User: My target is the omega subunit of bacterial RNA polymerase: MMLYPAMKDLLEKIPSRYELVNVVAHRAREIAAEAEAAGEPLDEKPVSIAIQEVADGKLEAPEDQENETTEEETHD

My starting antibody Fv is: VH: EVQLVESGGGLVQPGRSLRLSCAASGFDIDDSVIHWVRQAPGKGLEWVSGIDLSFDDTDYADSVKGRFTISRDNAKNSLYLQMNSLRAEDTALYYCAKAKYYAPSSTFILRYWGQGTLVTVSS VL: DIQMTQSPSSLSASVGDRVTITCRASQSVGNYLNWFQHKPGKAPKLLIYGASNLQSGVPSRFSGSGSGTDFTLTISSLQPEDFATYYCQQSKSFYGYTFGQGTKLEIK

Predicted structure:
């Protein structure tokens, strides 16, 4: 179901497909952690919220950074 | 833990259709990147298609574009590959594979694979 | 479409040998090059990602090198469990991966 921003529009904001996925995944984890700490249930999935933030121009690709955690935690 | 099980393979005649399933456990497919890769008898590995379920975004190899379609059933935590207008050259062992993000390389790598389901297209 | 060509297509070697397999891309793939091991009846197994990074749980006798168009997988001291087919795979784009044709490593 494609009810959210088109990939074309997202790539206008973050031109690298790999970076787009990484930014969204990182932001989604932040949103989930903030909601848990605040004890506030979310109305939407953290990933969906993060995707909308990209579409709204609120997020940018990080400058070729690698943090101390060398492997992103995915749901595996 | 993370597990993928393909099913739905079999013998079909050229021009017919078949639907493969990829049942996931140990993770939620809804936010995953999953690919189909196949291996024809005596040949190497060939990428077939992929889906990023977070973005509802798909792509297909030129050899299958217009004939194969990925779909999902979130209730069953499963992905499907609908294969129409099958040809003899589509005969292969079909794997589904879950990609994992690797920060050092800033890319998704096919980390977790099922054991495959065999499709034979023959008269 | 990025073509990946492996050399050799097959190789006979003895336990303890140093084995080198090469992979050439038809255009630059940067460091977006992965190596897989594939044994009959099993799923492919990731060995090396990003040209030179050793996957967790893979023995240190495996190493990768190269960038751009020319890449090498090396097994420093061949073990009995290493007899398999090896594939390089480019992941430069998010989709449209391509694999080398494979290198079958057989016991001599």
């Amino acid at each position: 179901m494609m009810l959210y921003p088109a990939m074309k529009d997202l790539l206008e904001k973050i031109p690298s497909r790999y970076e787009l996925v990484n930014v969204v995944a990182h932001r989604a984890r932040e949103i989930a952690a903030e909601a848990e700490a605040a004890g506030e249930p979310l109305d939407e999935k953290p990933v969906s919220i993060a995707i909308q933030e990209v579409a709204d121009g609120k997020l940018e690709a990080p400058e070729d950074q690698e943090n101390e955690t060398t492997e992103e935690e995915t749901h595996d | 833990e993370v597990q993928l099980v393909e099913s739905g393979g079999g013998l079909v005649q050229p021009g017919r259709s078949l639907r493969l399933s990829c049942a996931a456990s140990g993770f939620d497919i809804d936010d995953s990147v999953i690919h189909w890769v196949r291996q024809a008898p005596g040949k190497g590995l060939e990428w077939v298609s992929g889906i990023d379920l977070s973005f509802d975004d798909t792509d297909y190899a030129d050899s299958v574009k217009g004939r194969f379609t990925i779909s999902r059933d979130n209730a069953k935590n499963s992905l499907y590959l609908q294969m129409n207008s099958l040809r003899a050259e589509d005969t292969a062992l079909y794997y589904c594979a879950k990609a994992k993000y690797y920060a050092p390389s800033s890319t998704f790598i096919l980390r977790y694979w099922g054991q495959g389901t065999l499709v034979t297209v023959s008269s | 479409d990025i073509q990946m060509t492996q050399s050799p297509s097959s190789l006979s070697a003895s336990v303890g040998d140093r084995v080198t397999i090469t992979c050439r891309a038809s255009q630059s793939v940067g460091n977006y090059l992965n190596w897989f091991q594939h044994k009959p009846g099993k799923a492919p197994k990731l060995l090396i990602y990003g040209a030179s990074n050793l996957q967790s749980g893979v023995p240190s006798r495996f190493s990768g090198s190269g960038s751009g168009t020319d890449f090498t997988l090396t097994i420093s001291s061949l073990q009995p469990e290493d007899f398999a087919t090896y594939y390089c795979q480019q992941s430069k784009s998010f989709y449209g991966y391509t694999f080398g044709q494979g290198t079958k490593l057989e016991i001599k």

How does it sit on the target?

Advisor: All structures and binding effects here are computed predictions, not laboratory measurements. Numbering runs sequentially along each chain; residues without a VH or VL label are the target's.

VH Phe55 lies against a hydrophobic helical patch of Met7, Leu10, Leu20, Val21, Val24 and Ile51. VH Asp52 and Asp57 form salt bridges with Arg17, while CDR-H3 and CDR-L3 surround Tyr18. CDR-H1 reaches Lys45, and CDR-H3 also meets the target's acidic tail. This design is our first reference.

User: Is lysine in place of VH Tyr112 something I'd regret ordering?

Advisor: Probably; predicted binding gets worse. This CDR-H3 tyrosine has no steady target contact, yet the lysine design finds no reliable pose. Contacts don't explain that, though the ring may support the loop. The reference stays.

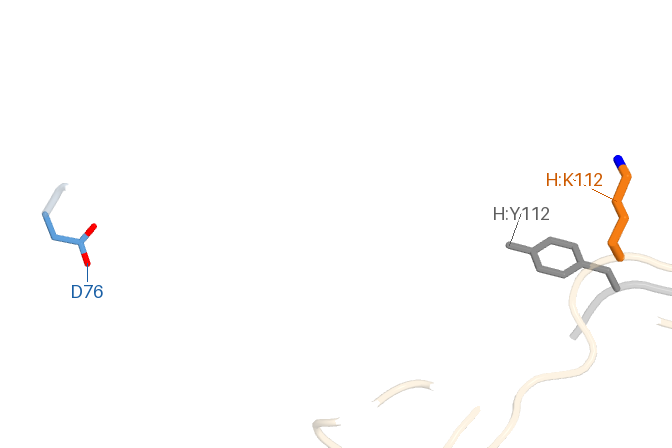
Lysine in place of VH Tyr112 near Asp76, with the old side chain gray, the new one orange and target residues blue. Only one of the repeated predictions is pictured each time, with dashes for its possible hydrogen bonds; the description keeps to bonds found in a majority of the models.

User: Tell me whether valine in place of VH Ser54 affects binding.

Advisor: It seems to: predicted binding improves. In CDR-H2, serine only grazes Val47 and Ile51, whereas valine packs against Val21 and Val24, probably a better match for that nonpolar surface. The pose shifts: VH Asp30 and Asp31 release Lys45, and VH Asp31 pairs with Arg29 instead. This becomes the reference.

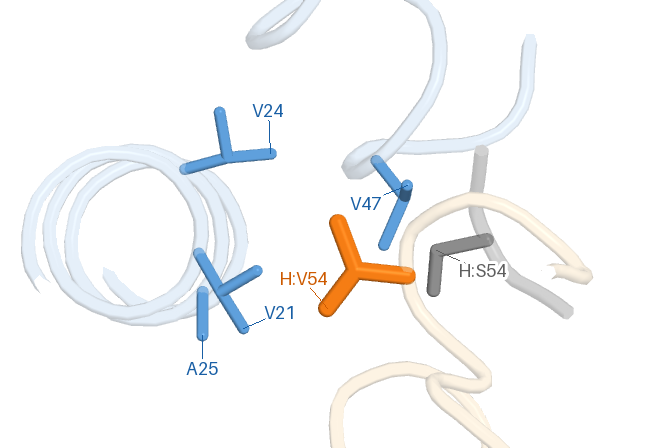
Valine in place of VH Ser54, with Val21, Val24, Ala25 and Val47.

User: Does the design with threonine in place of VL Ser93 retain less affinity than the reference?

Advisor: No, it is predicted to retain about the same. Both residues hydrogen-bond to Tyr18 through the CDR-L3 backbone, so the extra methyl apparently matters little. Serine stays.

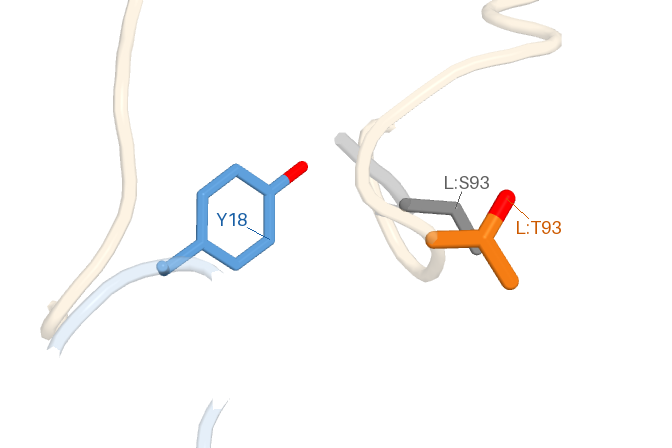
Threonine in place of VL Ser93, with Tyr18.

User: With methionine in place of VH Asp57, would the antibody hold on more firmly?

Advisor: No, far less firmly in the prediction. This CDR-H2 aspartate forms a salt bridge with Arg17, which neutral methionine cannot replace, and no dependable pose emerges. The charge pair looks important, and aspartate stays.

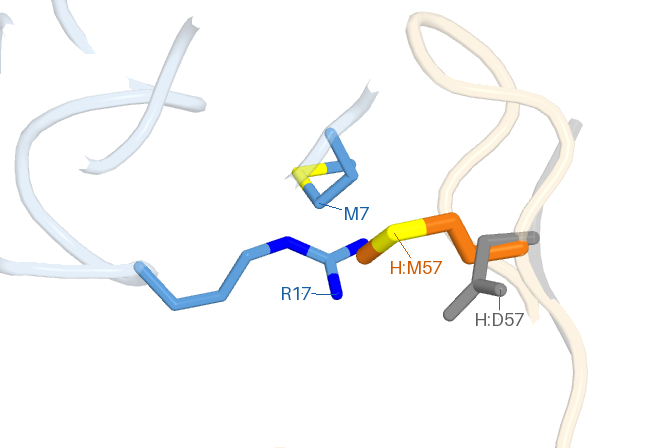
Methionine in place of VH Asp57, overlaid on the earlier pose with Met7 and Arg17.

User: What's your best estimate for tyrosine in place of VH Asp57 together with aspartate in place of VL Ser91?

Advisor: Binding weakens sharply, by this estimate. The reference has the Arg17 salt bridge and a backbone hydrogen bond from VL Ser91 to Tyr18; this design cannot be placed confidently. Losing VH Asp57 could suffice, as with methionine, so the CDR-L3 mutation can't be judged separately. Neither is kept.

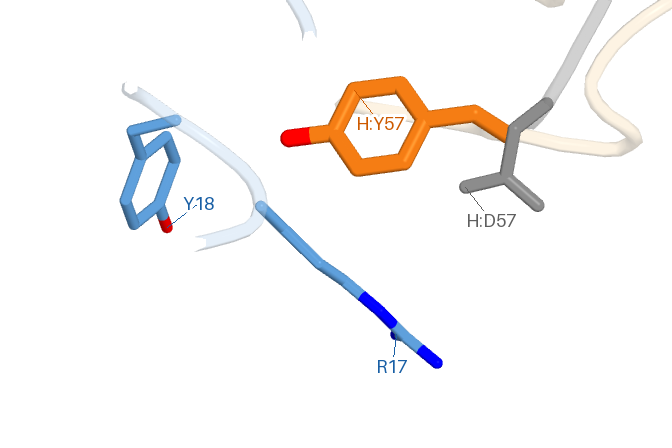
Tyrosine in place of VH Asp57, with Arg17 and Tyr18.

User: Would I regret ordering glycine in place of VH Ser32?

Advisor: Probably; computed binding is weaker. Neither residue steadily touches the target, but packing is lost between VH Asp31 and Arg29, VH Phe55 and Val24, and VH Phe108 and Asn22. Glycine may loosen CDR-H1 and unsettle its neighbours. Serine stays.

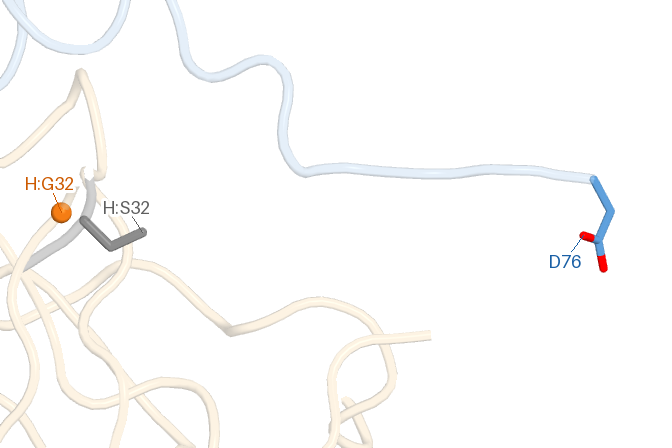
Glycine in place of VH Ser32, with Asp76.

User: Do asparagine in place of VH Ser106 and serine in place of VH Thr107 together affect binding?

Advisor: They don't appear to, in the prediction. In CDR-H3, position 106 goes from brushing Tyr18 and Glu19 to hydrogen-bonding with Ser16, and position 107 still packs against Tyr18. VL Tyr32 also meets Tyr18, but the added contacts bring no clear gain. The reference stands.

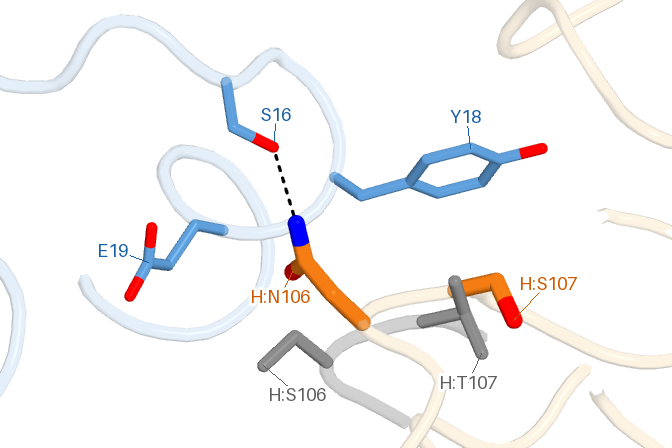
Asparagine in place of VH Ser106 and serine in place of VH Thr107, with Ser16, Tyr18 and Glu19.

User: Does the design with asparagine in place of VL Ser91 retain less affinity?

Advisor: No, it is predicted to hold more. The backbone hydrogen bond to Tyr18 persists, and VL Tyr97 gains its own bond to that residue. Asparagine may help indirectly, by arranging CDR-L3 around the target's ring. This is the new reference.

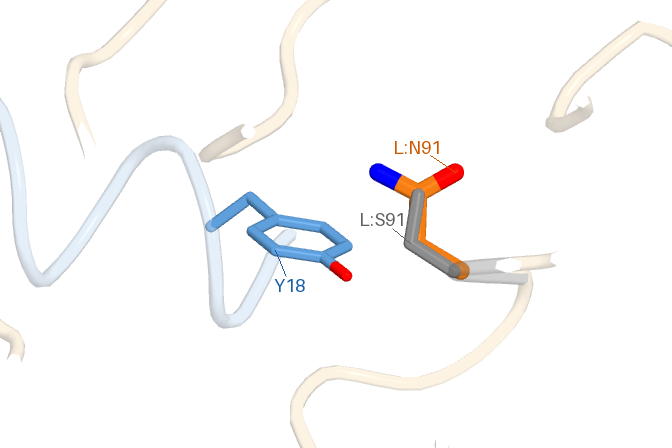
Asparagine in place of VL Ser91, with Tyr18.

User: Would proline in place of VL Ser93 give a firmer hold?

Advisor: No, a much weaker one is expected, with no trustworthy pose. Serine bonds to Tyr18 through its backbone, as threonine does. Proline lacks an amide hydrogen and restricts backbone shape, either of which could disrupt this part of CDR-L3. Serine stays.

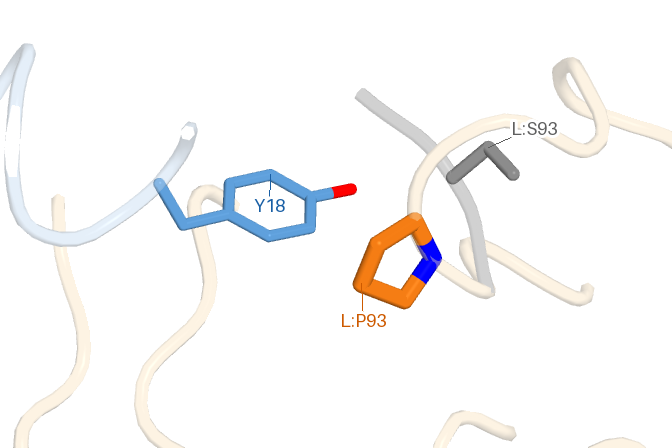
Proline in place of VL Ser93, overlaid on the earlier pose with Tyr18.

User: Does aspartate in place of VL Tyr95 strengthen, weaken or preserve binding?

Advisor: It weakens it greatly, by this estimate. The tyrosine only skims Arg17, and although an acid might seem to suit arginine, the design has no convincing pose. That slight contact doesn't explain the loss; perhaps the ring braces CDR-L3. Tyrosine stays.

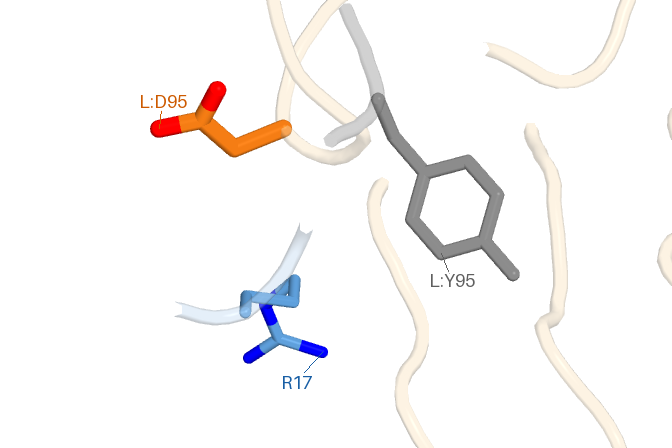
Aspartate in place of VL Tyr95, with Arg17.

User: Would I regret ordering asparagine in place of VH Asp31 plus leucine in place of VL Phe94?

Advisor: Probably; modelled binding declines. Asparagine keeps touching Ala25 but trades the Arg29 salt bridge for a backbone hydrogen bond. Leucine retains phenylalanine's contacts with Arg17 and Tyr18 but misses Val21, and VL Tyr97 loses its bond to Tyr18. Either mutation could be responsible, and neither is kept.

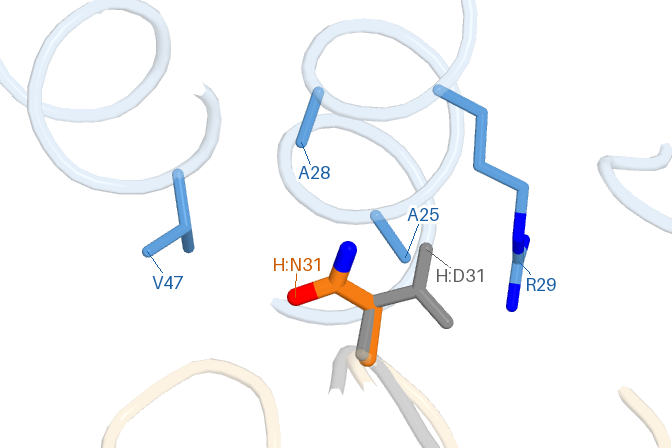
Asparagine in place of VH Asp31, with Ala25, Ala28, Arg29 and Val47.

User: Tell me whether glutamate in place of VH Ala103 plus tryptophan in place of VL Tyr97 affects binding.

Advisor: It seems to: computed binding improves. Tryptophan keeps the hydrogen bond to Tyr18 and adds packing with its broader ring. In CDR-H3, alanine brushes Gln65 and Glu68, while glutamate makes no lasting contact. This design alone can't apportion the credit, and both mutations enter the reference.

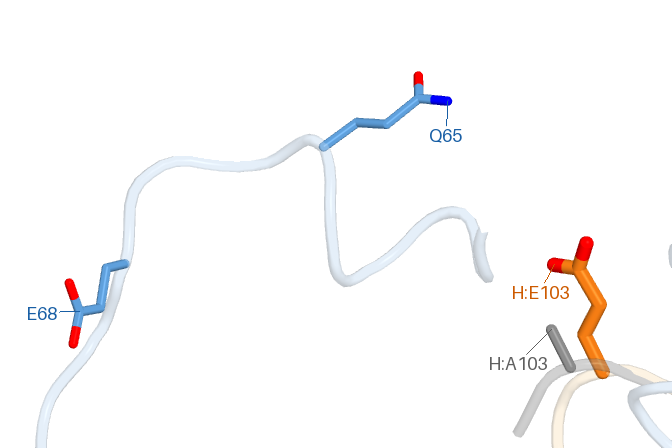
Glutamate in place of VH Ala103, with Gln65 and Glu68.

User: Does asparagine in place of VH Ser106, on its own, leave less affinity?

Advisor: No, predicted affinity is about the same. Serine's light touch on Tyr18 gives way to packing against Glu19. This position seems comfortable with either small polar residue, and serine stays.

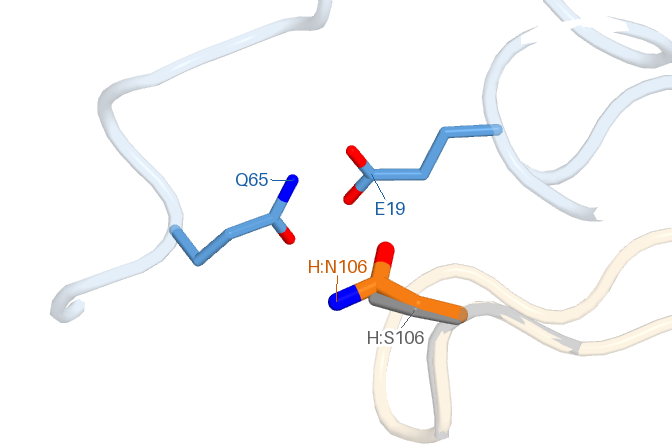
Asparagine in place of VH Ser106, with Glu19 and Gln65 and the earlier antibody overlaid on the new pose.

User: Would serine in place of VH Asp31 with tyrosine in place of VH Phe55 hold the target more firmly?

Advisor: No, less firmly, as modelled. Serine loses the Arg29 salt bridge and only grazes Ala25. Tyrosine keeps Met7, Leu10 and Ile51, adding Tyr4 and hydrogen bonds to the backbone of Pro5 and Met7, but leaves Leu20, Val21 and Val24. Its hydroxyl may draw the ring off the hydrophobic patch, though either mutation could account for the decline. Neither is kept.

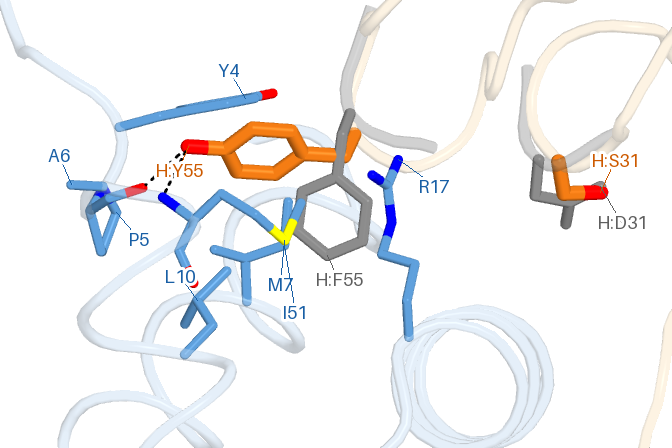
Tyrosine in place of VH Phe55 and serine in place of VH Asp31, with target residues including Tyr4, Pro5, Met7, Leu10 and Ile51.

User: What's your best estimate for isoleucine in place of VH Phe108?

Advisor: Binding weakens, by this estimate. Phenylalanine spans Tyr18, Val21 and Asn22 from CDR-H3, while isoleucine reaches only Tyr18. VL Tyr32 gains packing on Tyr18, but VH Asp52 loses Val21. Hydrophobicity without the ring's reach seems insufficient, so phenylalanine stays.

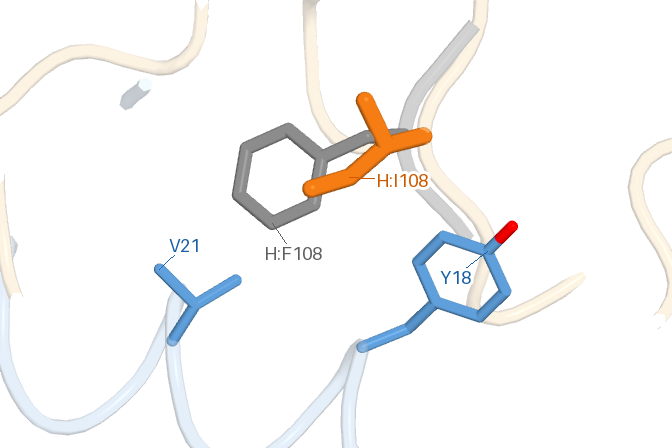
Isoleucine in place of VH Phe108, with Tyr18 and Val21 and the earlier antibody overlaid on the new pose.

User: Would I regret ordering lysine in place of VH Tyr101 plus glutamine in place of VL Phe94?

Advisor: Very likely; predicted binding is far worse, with no credible pose. VH Tyr101 covers Tyr18, Glu19 and Asn22, and VL Phe94 covers Arg17, Tyr18 and Val21. Flexible polar side chains probably can't replace that aromatic packing, though their separate effects are unknown. Both rings stay.

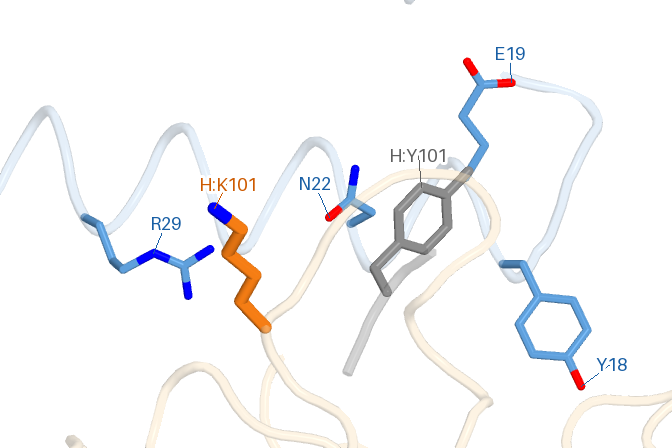
Lysine in place of VH Tyr101, overlaid on the earlier pose with Tyr18, Glu19, Asn22 and Arg29.

User: Does putting tyrosine back in place of VL Trp97 affect binding?

Advisor: It doesn't appear to, as computed. The hydrogen bond to Tyr18 survives, the extra packing goes, and VH Lys100 gains contact with Glu73. So tryptophan seems dispensable, and the earlier gain may owe something to VH Glu103, although its contacts don't show how. The reference keeps tryptophan.

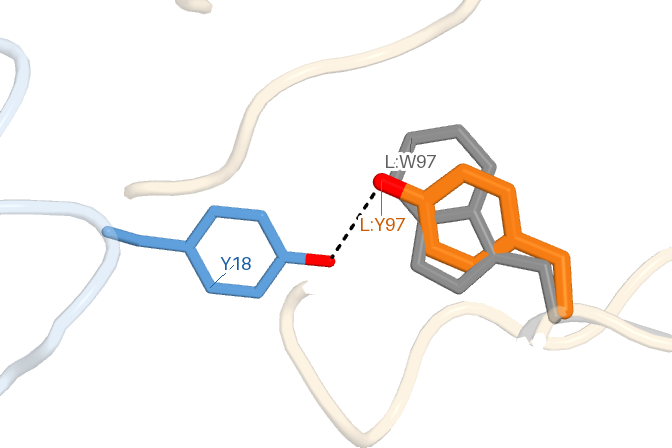
Tyrosine in place of VL Trp97, with Tyr18 and the earlier antibody overlaid on the new pose.

User: Which design comes out best?

Advisor: The one combining VH Val54, VH Glu103, VL Asn91 and VL Trp97. It is predicted to bind far better than the start, with moderate confidence in its interface.

Its sequence is: VH: EVQLVESGGGLVQPGRSLRLSCAASGFDIDDSVIHWVRQAPGKGLEWVSGIDLVFDDTDYADSVKGRFTISRDNAKNSLYLQMNSLRAEDTALYYCAKAKYYEPSSTFILRYWGQGTLVTVSS VL: DIQMTQSPSSLSASVGDRVTITCRASQSVGNYLNWFQHKPGKAPKLLIYGASNLQSGVPSRFSGSGSGTDFTLTISSLQPEDFATYYCQQNKSFYGWTFGQGTKLEIK

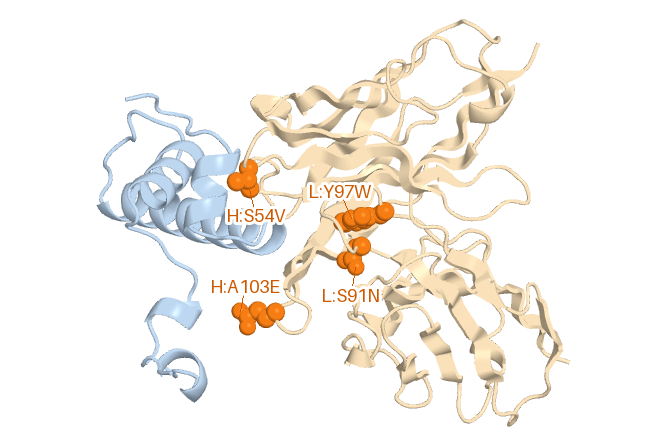
The whole final complex, with the target pale blue, the antibody pale orange and side chains that differ from the start as orange spheres.

User: So what does this target want from a binder?

Advisor: The predictions favor nonpolar side chains on the helical patch around Val21 and Val24, supplied by VH Val54 and Phe55. They favor acids facing the arginines: VH Asp52 and Asp57 at Arg17 and, less certainly, VH Asp31 at Arg29. Around Tyr18, they favor aromatic rings at VH 101, VH 108 and VL 94, backbone hydrogen bonds from VL Asn91 and Ser93, and tyrosine or tryptophan at VL 97. Small polar substitutions are tolerated at VH 106, VH 107 and VL 93.

They argue against removing the charge at VH 57, shrinking the rings around Tyr18, or putting proline at VL 93. They also disfavor glycine at VH 32 and charged replacements for VH Tyr112 or VL Tyr95, even though those positions make little or no contact with the target.